# Antibody mutations at the C-terminal face of a CHY-type domain

A methionine at the very end of the target chain marked the binding site, alongside a helix bearing tyrosines and loops bearing arginine and lysine. The target was a bacterial CHY-type domain-containing protein, and the binder was an antibody Fv. All structures and binding outcomes were computed rather than measured.

Target sequence: MVNVYGNTVDNETRCIHYQSYLDIIAIKFKCCGKYYPCYKCHNENESHATRRWSKEEFDERAILCGHCGYELTINEYMMTETCPHCKSHFNNRCKYDYHHYFRM

Starting design: VH: EVQLVESGGGLVQPGGSLRLSCAASGFTVSDYYMHWVRQAPGKGLEWVGALDDDGEKDYNSNLKSRFTISRDTSKNTVYLQMNSLRAEDTAVYYCARVDPESGIYGLDYWGQGTLVTVSS VL: DIQMTQSPSSLSASVGDRVTITCRASESVAFFLSWYQQKPGKAPKLLIYNGNDLFSGVPSRFSGSGSGTDFTLTISSLQPEDFATYYCKQIWSNPETFGQGTKVEIK

Predicted structure:
């Protein structure tokens, strides 16, 4: 069972900041190793600086599908619009926030 | 107004060294990803490397470790140190930036370039 | 390294023509593809980022499409100021790489 921290509002990792039907992922933060639904949740609940994943680290399993609990690599996540395990759709507009999590 | 101005190009002999400068105005270089891109005469564009906002550096592995990117935040300037220069390093060298906070994954502003000629 | 191959390498066109340039990556770059315009003696300018997003101030006759390995830049009605060389660029993998360029010339 993977723990998700922050201000979650349901069992599929939606949070007070992002509550659309498609907002079902959580991100493991490089700086602390904890899953949060979004960067706002991390920054509101942690006192340390955020560290981004570098391209050399994109094989790390750092994305959680909140529907089924499958852990994706960053590489898998960026290449897909759906969970490879349960086929649930992800919010593809999250790509505009990637700079908060990943060094691009 | 965002502006990038490269300087320090010129004629240099093979085996020599040269340091290029990229003076920035309208933004703080340490808040951005700063890139160097070069273009040999009549040829296409080649990525040289980048310095991110955290100070991490990435280089085109095909150029080996002959090039070093650095910055001086007090002068709002990025540098490209080039050592052991070869004829194939003859090019116009551009600096350019990526805004890591914009969601734009592209080089949004470029300088005018500075020419480096490596010739006997 | 990811090879970016543009087609065609050059083309001749008249003002008002619809121009299409393709960029093929040797492996998927997801949406991490940008397009640049370069005029002789000038620095490149960003046109399209994130595969299909139009950069601020770029005319709406420019558009981008595609994802993964196959990308297209389209100029819907070519204007005199559009005669230039166009480059695609991927940032997915280091080293970041450009296509070889497509020169658009006046017919």

Binder residues carry the prefix H: (heavy chain) or L: (light chain), and target residues carry none. Numbering is sequential along each chain, not by an antibody scheme. Each candidate was made from, and compared with, the best design so far, called the parent.

## 1. H:Asp58 and H:Gly103

With H:Asp58 to Asn and H:Gly103 to Gln, predicted binding held steady. In CDR-H2, the neutral amide removed a like-charge pairing with target Glu56. In CDR-H3, the glutamine packed against Tyr96, which glycine had only grazed. H:Glu56 also gained a salt bridge to Arg103, and H:Pro100 a backbone hydrogen bond to Arg52. These apparently favorable changes brought no net benefit, and the starting design remained the parent.

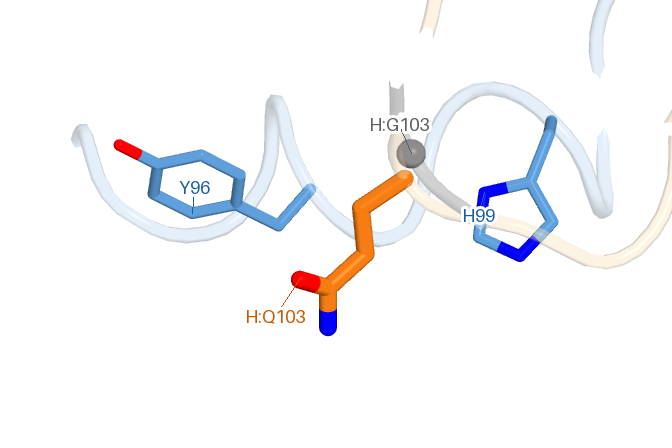
H:Gly103 to Gln beside Tyr96 and His99, with the old side chain in gray, the new one in orange and target residues in blue. Throughout, dashed lines are the polar contacts of just the one model drawn; the discussion ignores those that don't recur across predictions.

## 2. H:Asp52 and L:Glu96

Against the parent, H:Asp52 to Ala with L:Glu96 to Trp lost on predicted binding by a wide margin. The aspartate had formed a salt bridge with Arg103, and the CDR-L3 glutamate with Lys55. Without them, the antibody could not be placed reliably. Loss of charge pairing was a plausible cause, as was the tryptophan's bulk, but the two mutations were not separated.

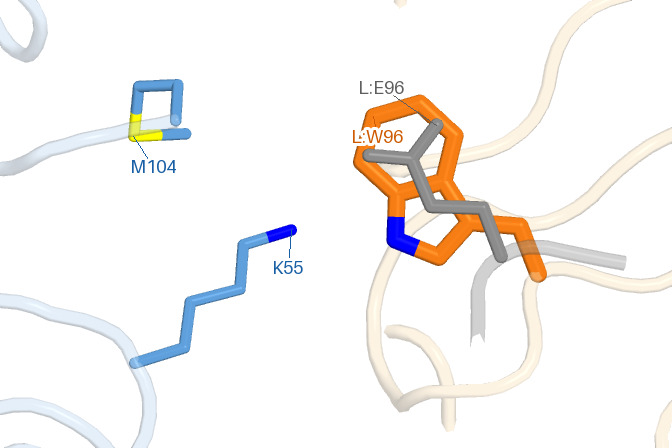
L:Glu96 to Trp, with target Lys55 and Met104.

## 3. H:Tyr105

With H:Tyr105 to Gln, modelled binding came out about equal to the parent's. The CDR-H3 tyrosine had hydrogen-bonded to the backbone of Lys95 and Tyr98 and packed on Met104. Glutamine kept only the packing, while H:Tyr33 lost its own contact with Met104. The tie suggested that those hydrogen bonds were dispensable here, and tyrosine was retained.

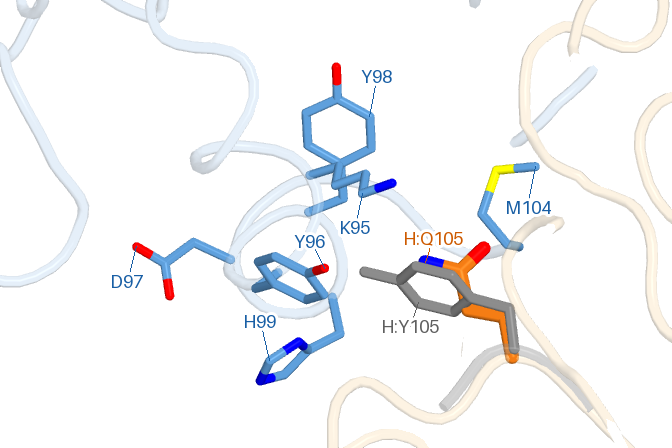
H:Tyr105 to Gln, with target Lys95 through His99 and Met104.

## 4. L:Asn94

Relative to the parent, L:Asn94 to Gly was predicted to bind far worse. The asparagine had only brushed Lys55 and Glu56, yet its replacement left no dependable model of the complex. Such marginal contacts did not explain the loss. Glycine's flexibility may have unsettled CDR-L3.

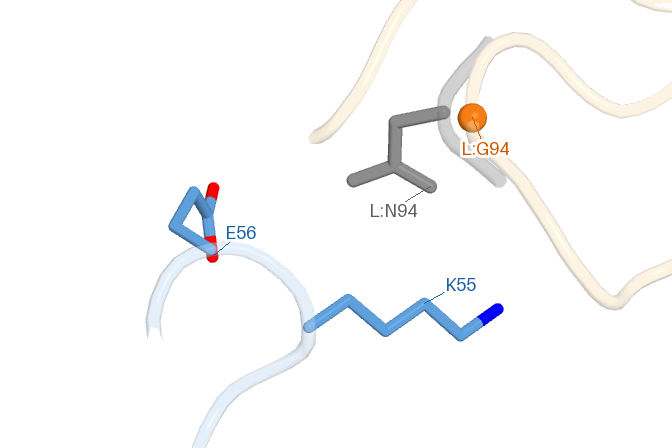
L:Asn94 to Gly, with target Lys55 and Glu56.

## 5. L:Asp53

For L:Asp53 to Val, the predicted binding outcome was a wash. The CDR-L2 aspartate had hydrogen-bonded to Tyr96, whereas the nonpolar valine made no lasting contact. That bond appeared to contribute little, and the parent was unchanged.

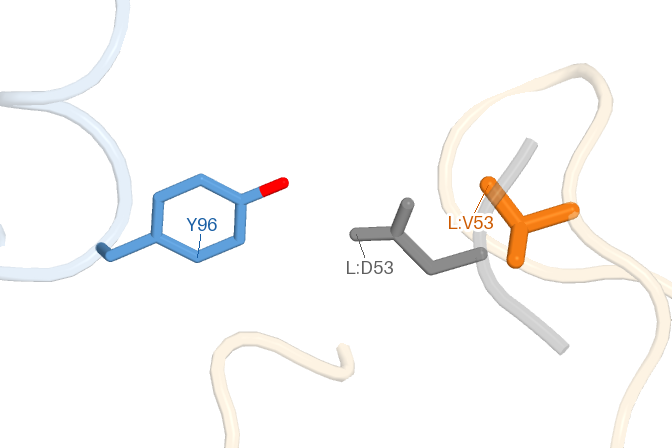
L:Asp53 to Val, with target Tyr96.

## 6. H:Asp53 and L:Phe32

With H:Asp53 to His and L:Phe32 to Tyr, predicted binding weakened sharply. The aspartate had paired with Arg52 and Arg103, and the CDR-L1 phenylalanine had packed on Met78, Tyr98 and Met104. The candidate had no trustworthy binding orientation. Removing an acid between arginines or adding a hydroxyl among nonpolar side chains could each have been responsible.

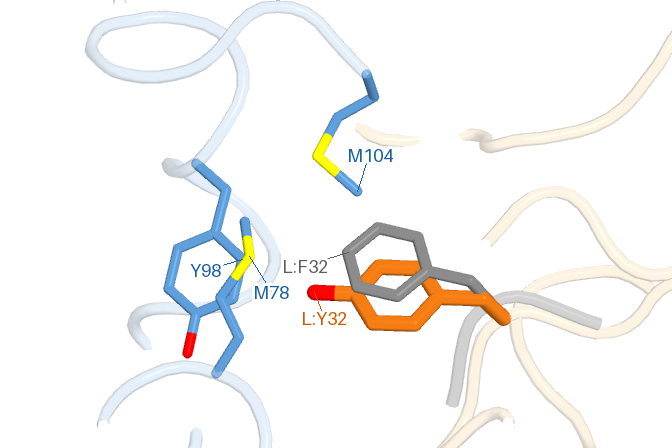
L:Phe32 to Tyr, with target Met78, Tyr98 and Met104.

## 7. H:Tyr33 and H:Pro100

Against the parent, H:Tyr33 to Phe with H:Pro100 to Gly tied on computed binding. The CDR-H1 tyrosine had hydrogen-bonded to Arg52 and packed on Met104, whereas phenylalanine, lacking the hydroxyl, simply lay against Arg52. Glycine made a backbone hydrogen bond to His99, which proline had scarcely reached. H:Asp54 lost its salt bridge to Arg103. Gains and losses may have cancelled, and neither mutation was kept.

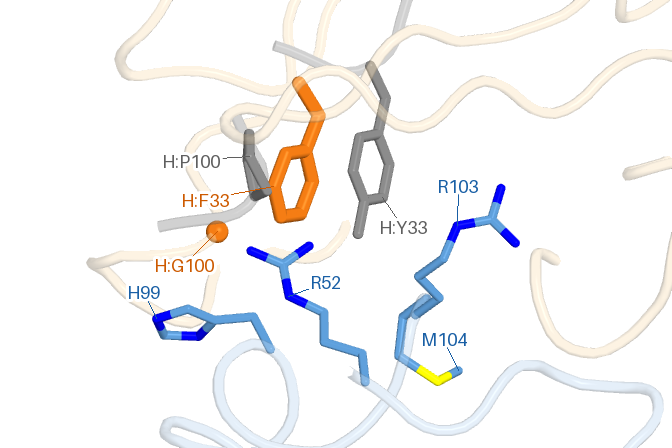
H:Tyr33 to Phe and H:Pro100 to Gly, with target Arg52, His99, Arg103 and Met104.

## 8. L:Ala30

With L:Ala30 to Arg, computed binding came out weaker than the parent's. Alanine had packed on Met79. Arginine packed on Met78 as well and hydrogen-bonded to Tyr98 and the Met78 backbone, while L:Ser28 lost contact with Met79. The added contacts did not account for the result, though holding a long, charged side chain against methionines may have been costly.

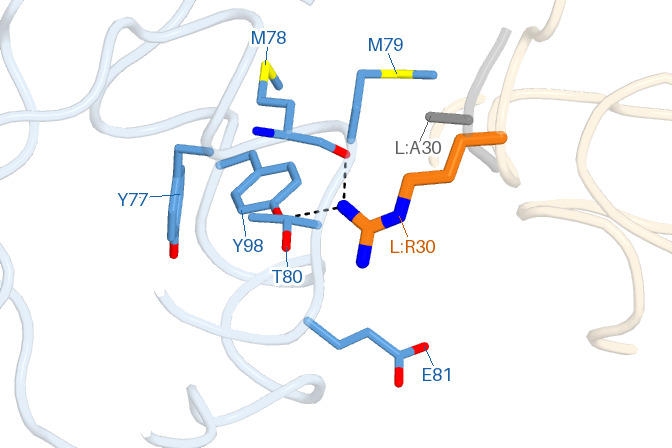
L:Ala30 to Arg, with target Tyr77 through Glu81 and Tyr98.

## 9. L:Phe31

Relative to the parent, L:Phe31 to Glu was predicted to bind worse. The ring had packed on Lys95 and Tyr98. Glutamate formed a salt bridge with Lys95 but no longer reached Tyr98. Although H:Glu101 gained contact with His99, packing was lost between H:Tyr33 and Met104, L:Ala30 and Met79, and L:Trp92 and Phe58. The ion pair seemed a poor substitute for aromatic packing.

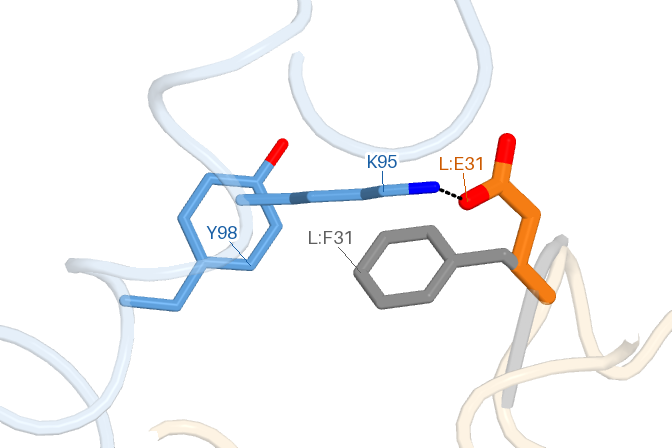
L:Phe31 to Glu, with target Lys95 and Tyr98.

## 10. H:Tyr105

The expected binding outcome for H:Tyr105 to Met was a draw with the parent. Like glutamine, methionine gave up the hydrogen bonds to the target backbone but still packed on Met104. H:Tyr33 gained contact with Arg103, and L:Asp53 lost its bond to Tyr96. A long, flexible side chain again appeared sufficient, and the starting design stayed the parent.

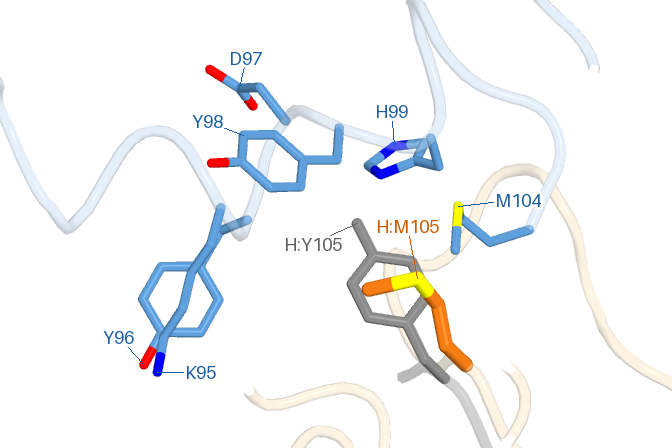
H:Tyr105 to Met, with target Lys95 through His99 and Met104.

## 11. H:Pro100

With H:Pro100 to Val, predicted binding improved. Proline had made only glancing contact with Arg52 and His99, whereas valine packed on His99 and formed a backbone hydrogen bond to it. Glycine had made such a bond too, in a paired candidate that tied, so valine's packing may have been the useful addition. H:Tyr33 and H:Tyr105 gained hydrogen bonds to the backbone of Met104 and Tyr96, respectively, while L:Ile91 lost contact with Met104. This candidate became the parent.

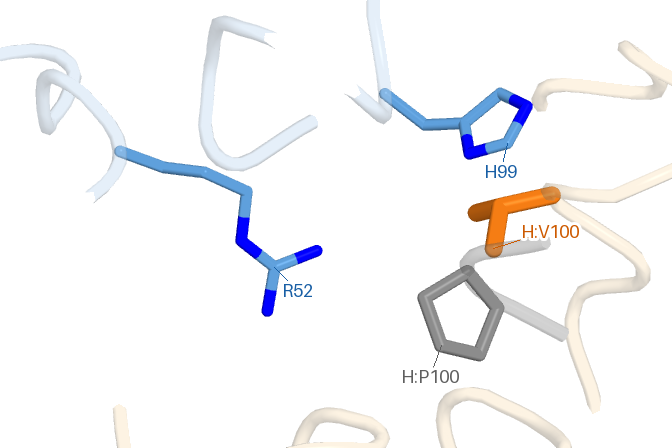
H:Pro100 to Val, with target Arg52 and His99.

## 12. H:Tyr105 and L:Ser93

Against the new parent, H:Tyr105 to His with L:Ser93 to Ala tied on modelled binding. Histidine lost tyrosine's bonds to the Lys95 and Tyr96 backbone and only skimmed Lys95 and Met104. Alanine lightly touched Lys55, where serine had made no stable contact. H:Tyr33 lost its bond to Met104, but new contacts from H:Asp52 to Arg103 and H:Glu101 to His99 may have compensated. Neither mutation was carried forward.

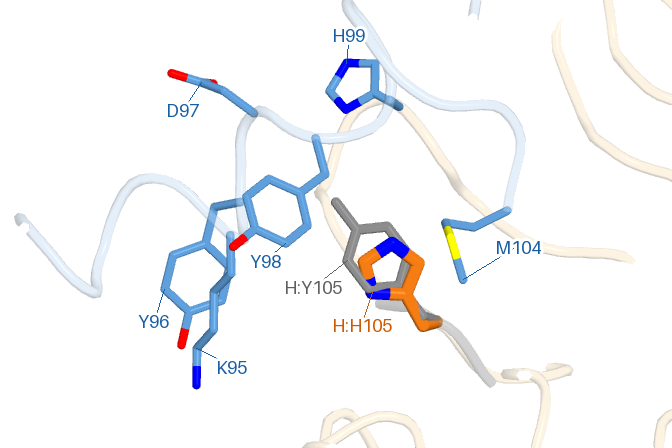
H:Tyr105 to His, with target Lys95 through His99 and Met104.

## 13. H:Tyr105

With H:Tyr105 to Val, modelled binding came out weaker than the parent's. Valine kept none of tyrosine's contacts, and H:Tyr33 lost both its hydrogen bond and its packing with Met104. Since glutamine, methionine and histidine had all retained some contact with Met104 in candidates that tied, the short, branched valine probably lacked the necessary reach.

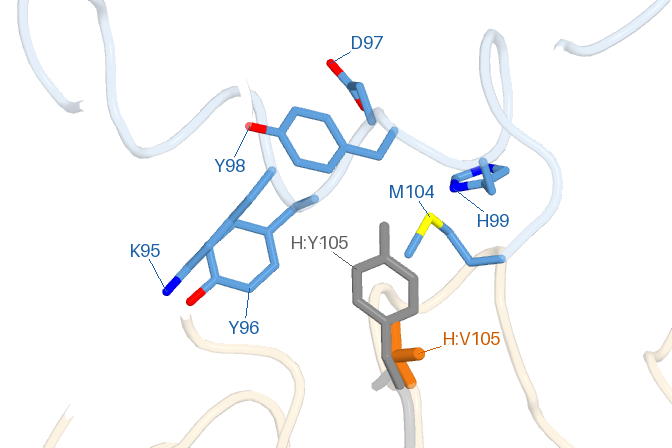
H:Tyr105 to Val, with target Lys95 through His99 and Met104.

## 14. H:Asp54 and L:Trp92

Relative to the parent, H:Asp54 to Tyr with L:Trp92 to Arg was predicted to bind better. In CDR-H2, a salt bridge to Arg52 gave way to packing, a contact that suits an aromatic ring and arginine's flat, charged end. In CDR-L3, tryptophan had covered Phe58, Asn75, Met78 and Met79. Arginine kept the Phe58 contact and hydrogen-bonded to Asn75. H:Asp58 also gained a salt bridge to Arg103, and H:Tyr105 a bond to the His99 backbone. Neither mutation could be credited alone, and both entered the new parent.

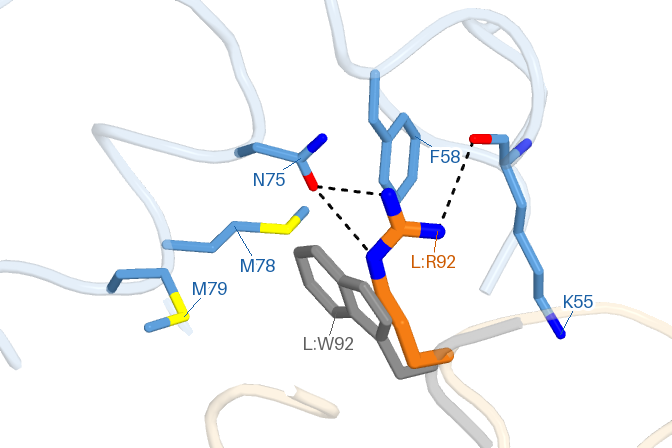
L:Trp92 to Arg, with target Lys55, Phe58, Asn75, Met78 and Met79.

## 15. L:Ile91

For L:Ile91 to Val, the predicted binding outcome against the parent was a loss. The backbone hydrogen bond to Lys55 survived, and L:Phe32 gained packing on Tyr98, but H:Tyr105 lost its bonds to the Tyr96 and Tyr98 backbone. The effect seemed indirect, with isoleucine's extra carbon perhaps supporting neighboring loops. Isoleucine was retained.

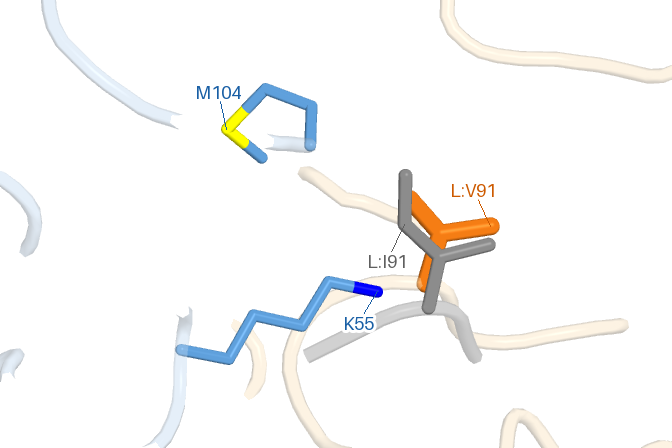
L:Ile91 to Val, with target Lys55 and Met104.

## 16. L:Phe32

With L:Phe32 to Leu, predicted binding improved over the parent's. Phenylalanine had packed on Met78 and Met104, and leucine kept only Met104. The contacts alone did not explain the gain, though a smaller nonpolar side chain may have fitted more easily. The mutation was kept.

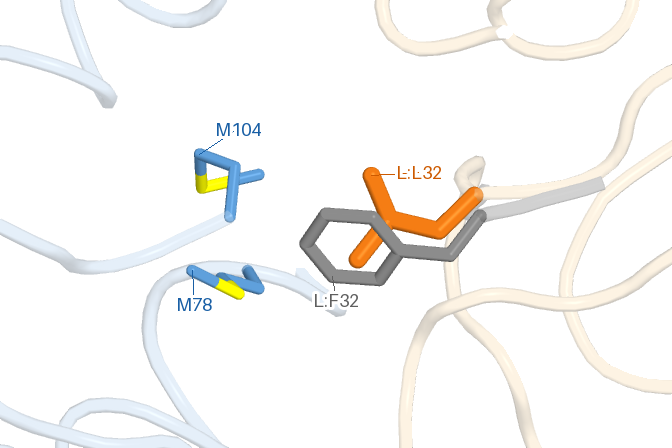
L:Phe32 to Leu, with target Met78 and Met104.

## The resulting design

The best design combined H:Asp54 to Tyr, H:Pro100 to Val, L:Phe32 to Leu and L:Trp92 to Arg. It was predicted to bind far better than the starting design, with a confidently modelled interface.

Final design: VH: EVQLVESGGGLVQPGGSLRLSCAASGFTVSDYYMHWVRQAPGKGLEWVGALDDYGEKDYNSNLKSRFTISRDTSKNTVYLQMNSLRAEDTAVYYCARVDVESGIYGLDYWGQGTLVTVSS VL: DIQMTQSPSSLSASVGDRVTITCRASESVAFLLSWYQQKPGKAPKLLIYNGNDLFSGVPSRFSGSGSGTDFTLTISSLQPEDFATYYCKQIRSNPETFGQGTKVEIK

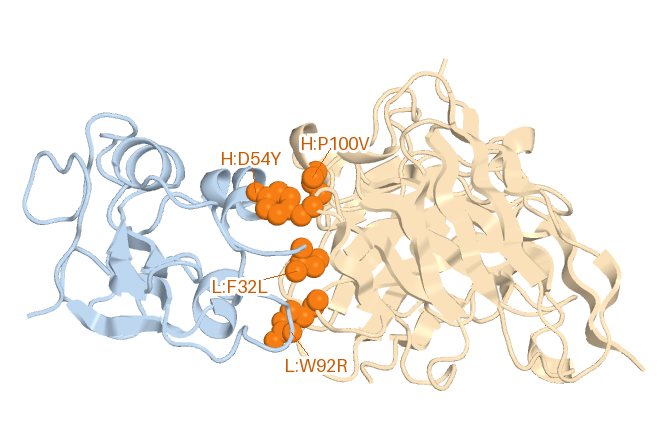
The final complex, with the target in pale blue, the binder in pale orange and side chains that differ from the start as orange spheres.

## What the target wanted from a binder

Around Met104, the predictions favored close packing from H:Tyr33, a leucine at L:32 and a side chain with reach at H:105, where tyrosine, glutamine and methionine performed alike. They also favored valine at H:100 against His99, an aromatic ring at L:31 against Lys95 and Tyr98, and a small residue at L:30 beside Met78 and Met79.

The basic loops were matched by acids: H:Asp52, H:Asp53, H:Glu56 and H:Asp58 toward Arg52 and Arg103, and L:Glu96 toward Lys55. Tyrosine at H:54 over Arg52 and arginine at L:92 beside Phe58 and Asn75 were favored as a pair.

The predictions disfavored charged replacements at L:30 and L:31, shortening H:105 or L:91 to valine, and glycine at L:94. They also argued against removing H:Asp52, H:Asp53 or L:Glu96, although these were changed only in double mutants. Extra polar contacts did not by themselves predict stronger binding.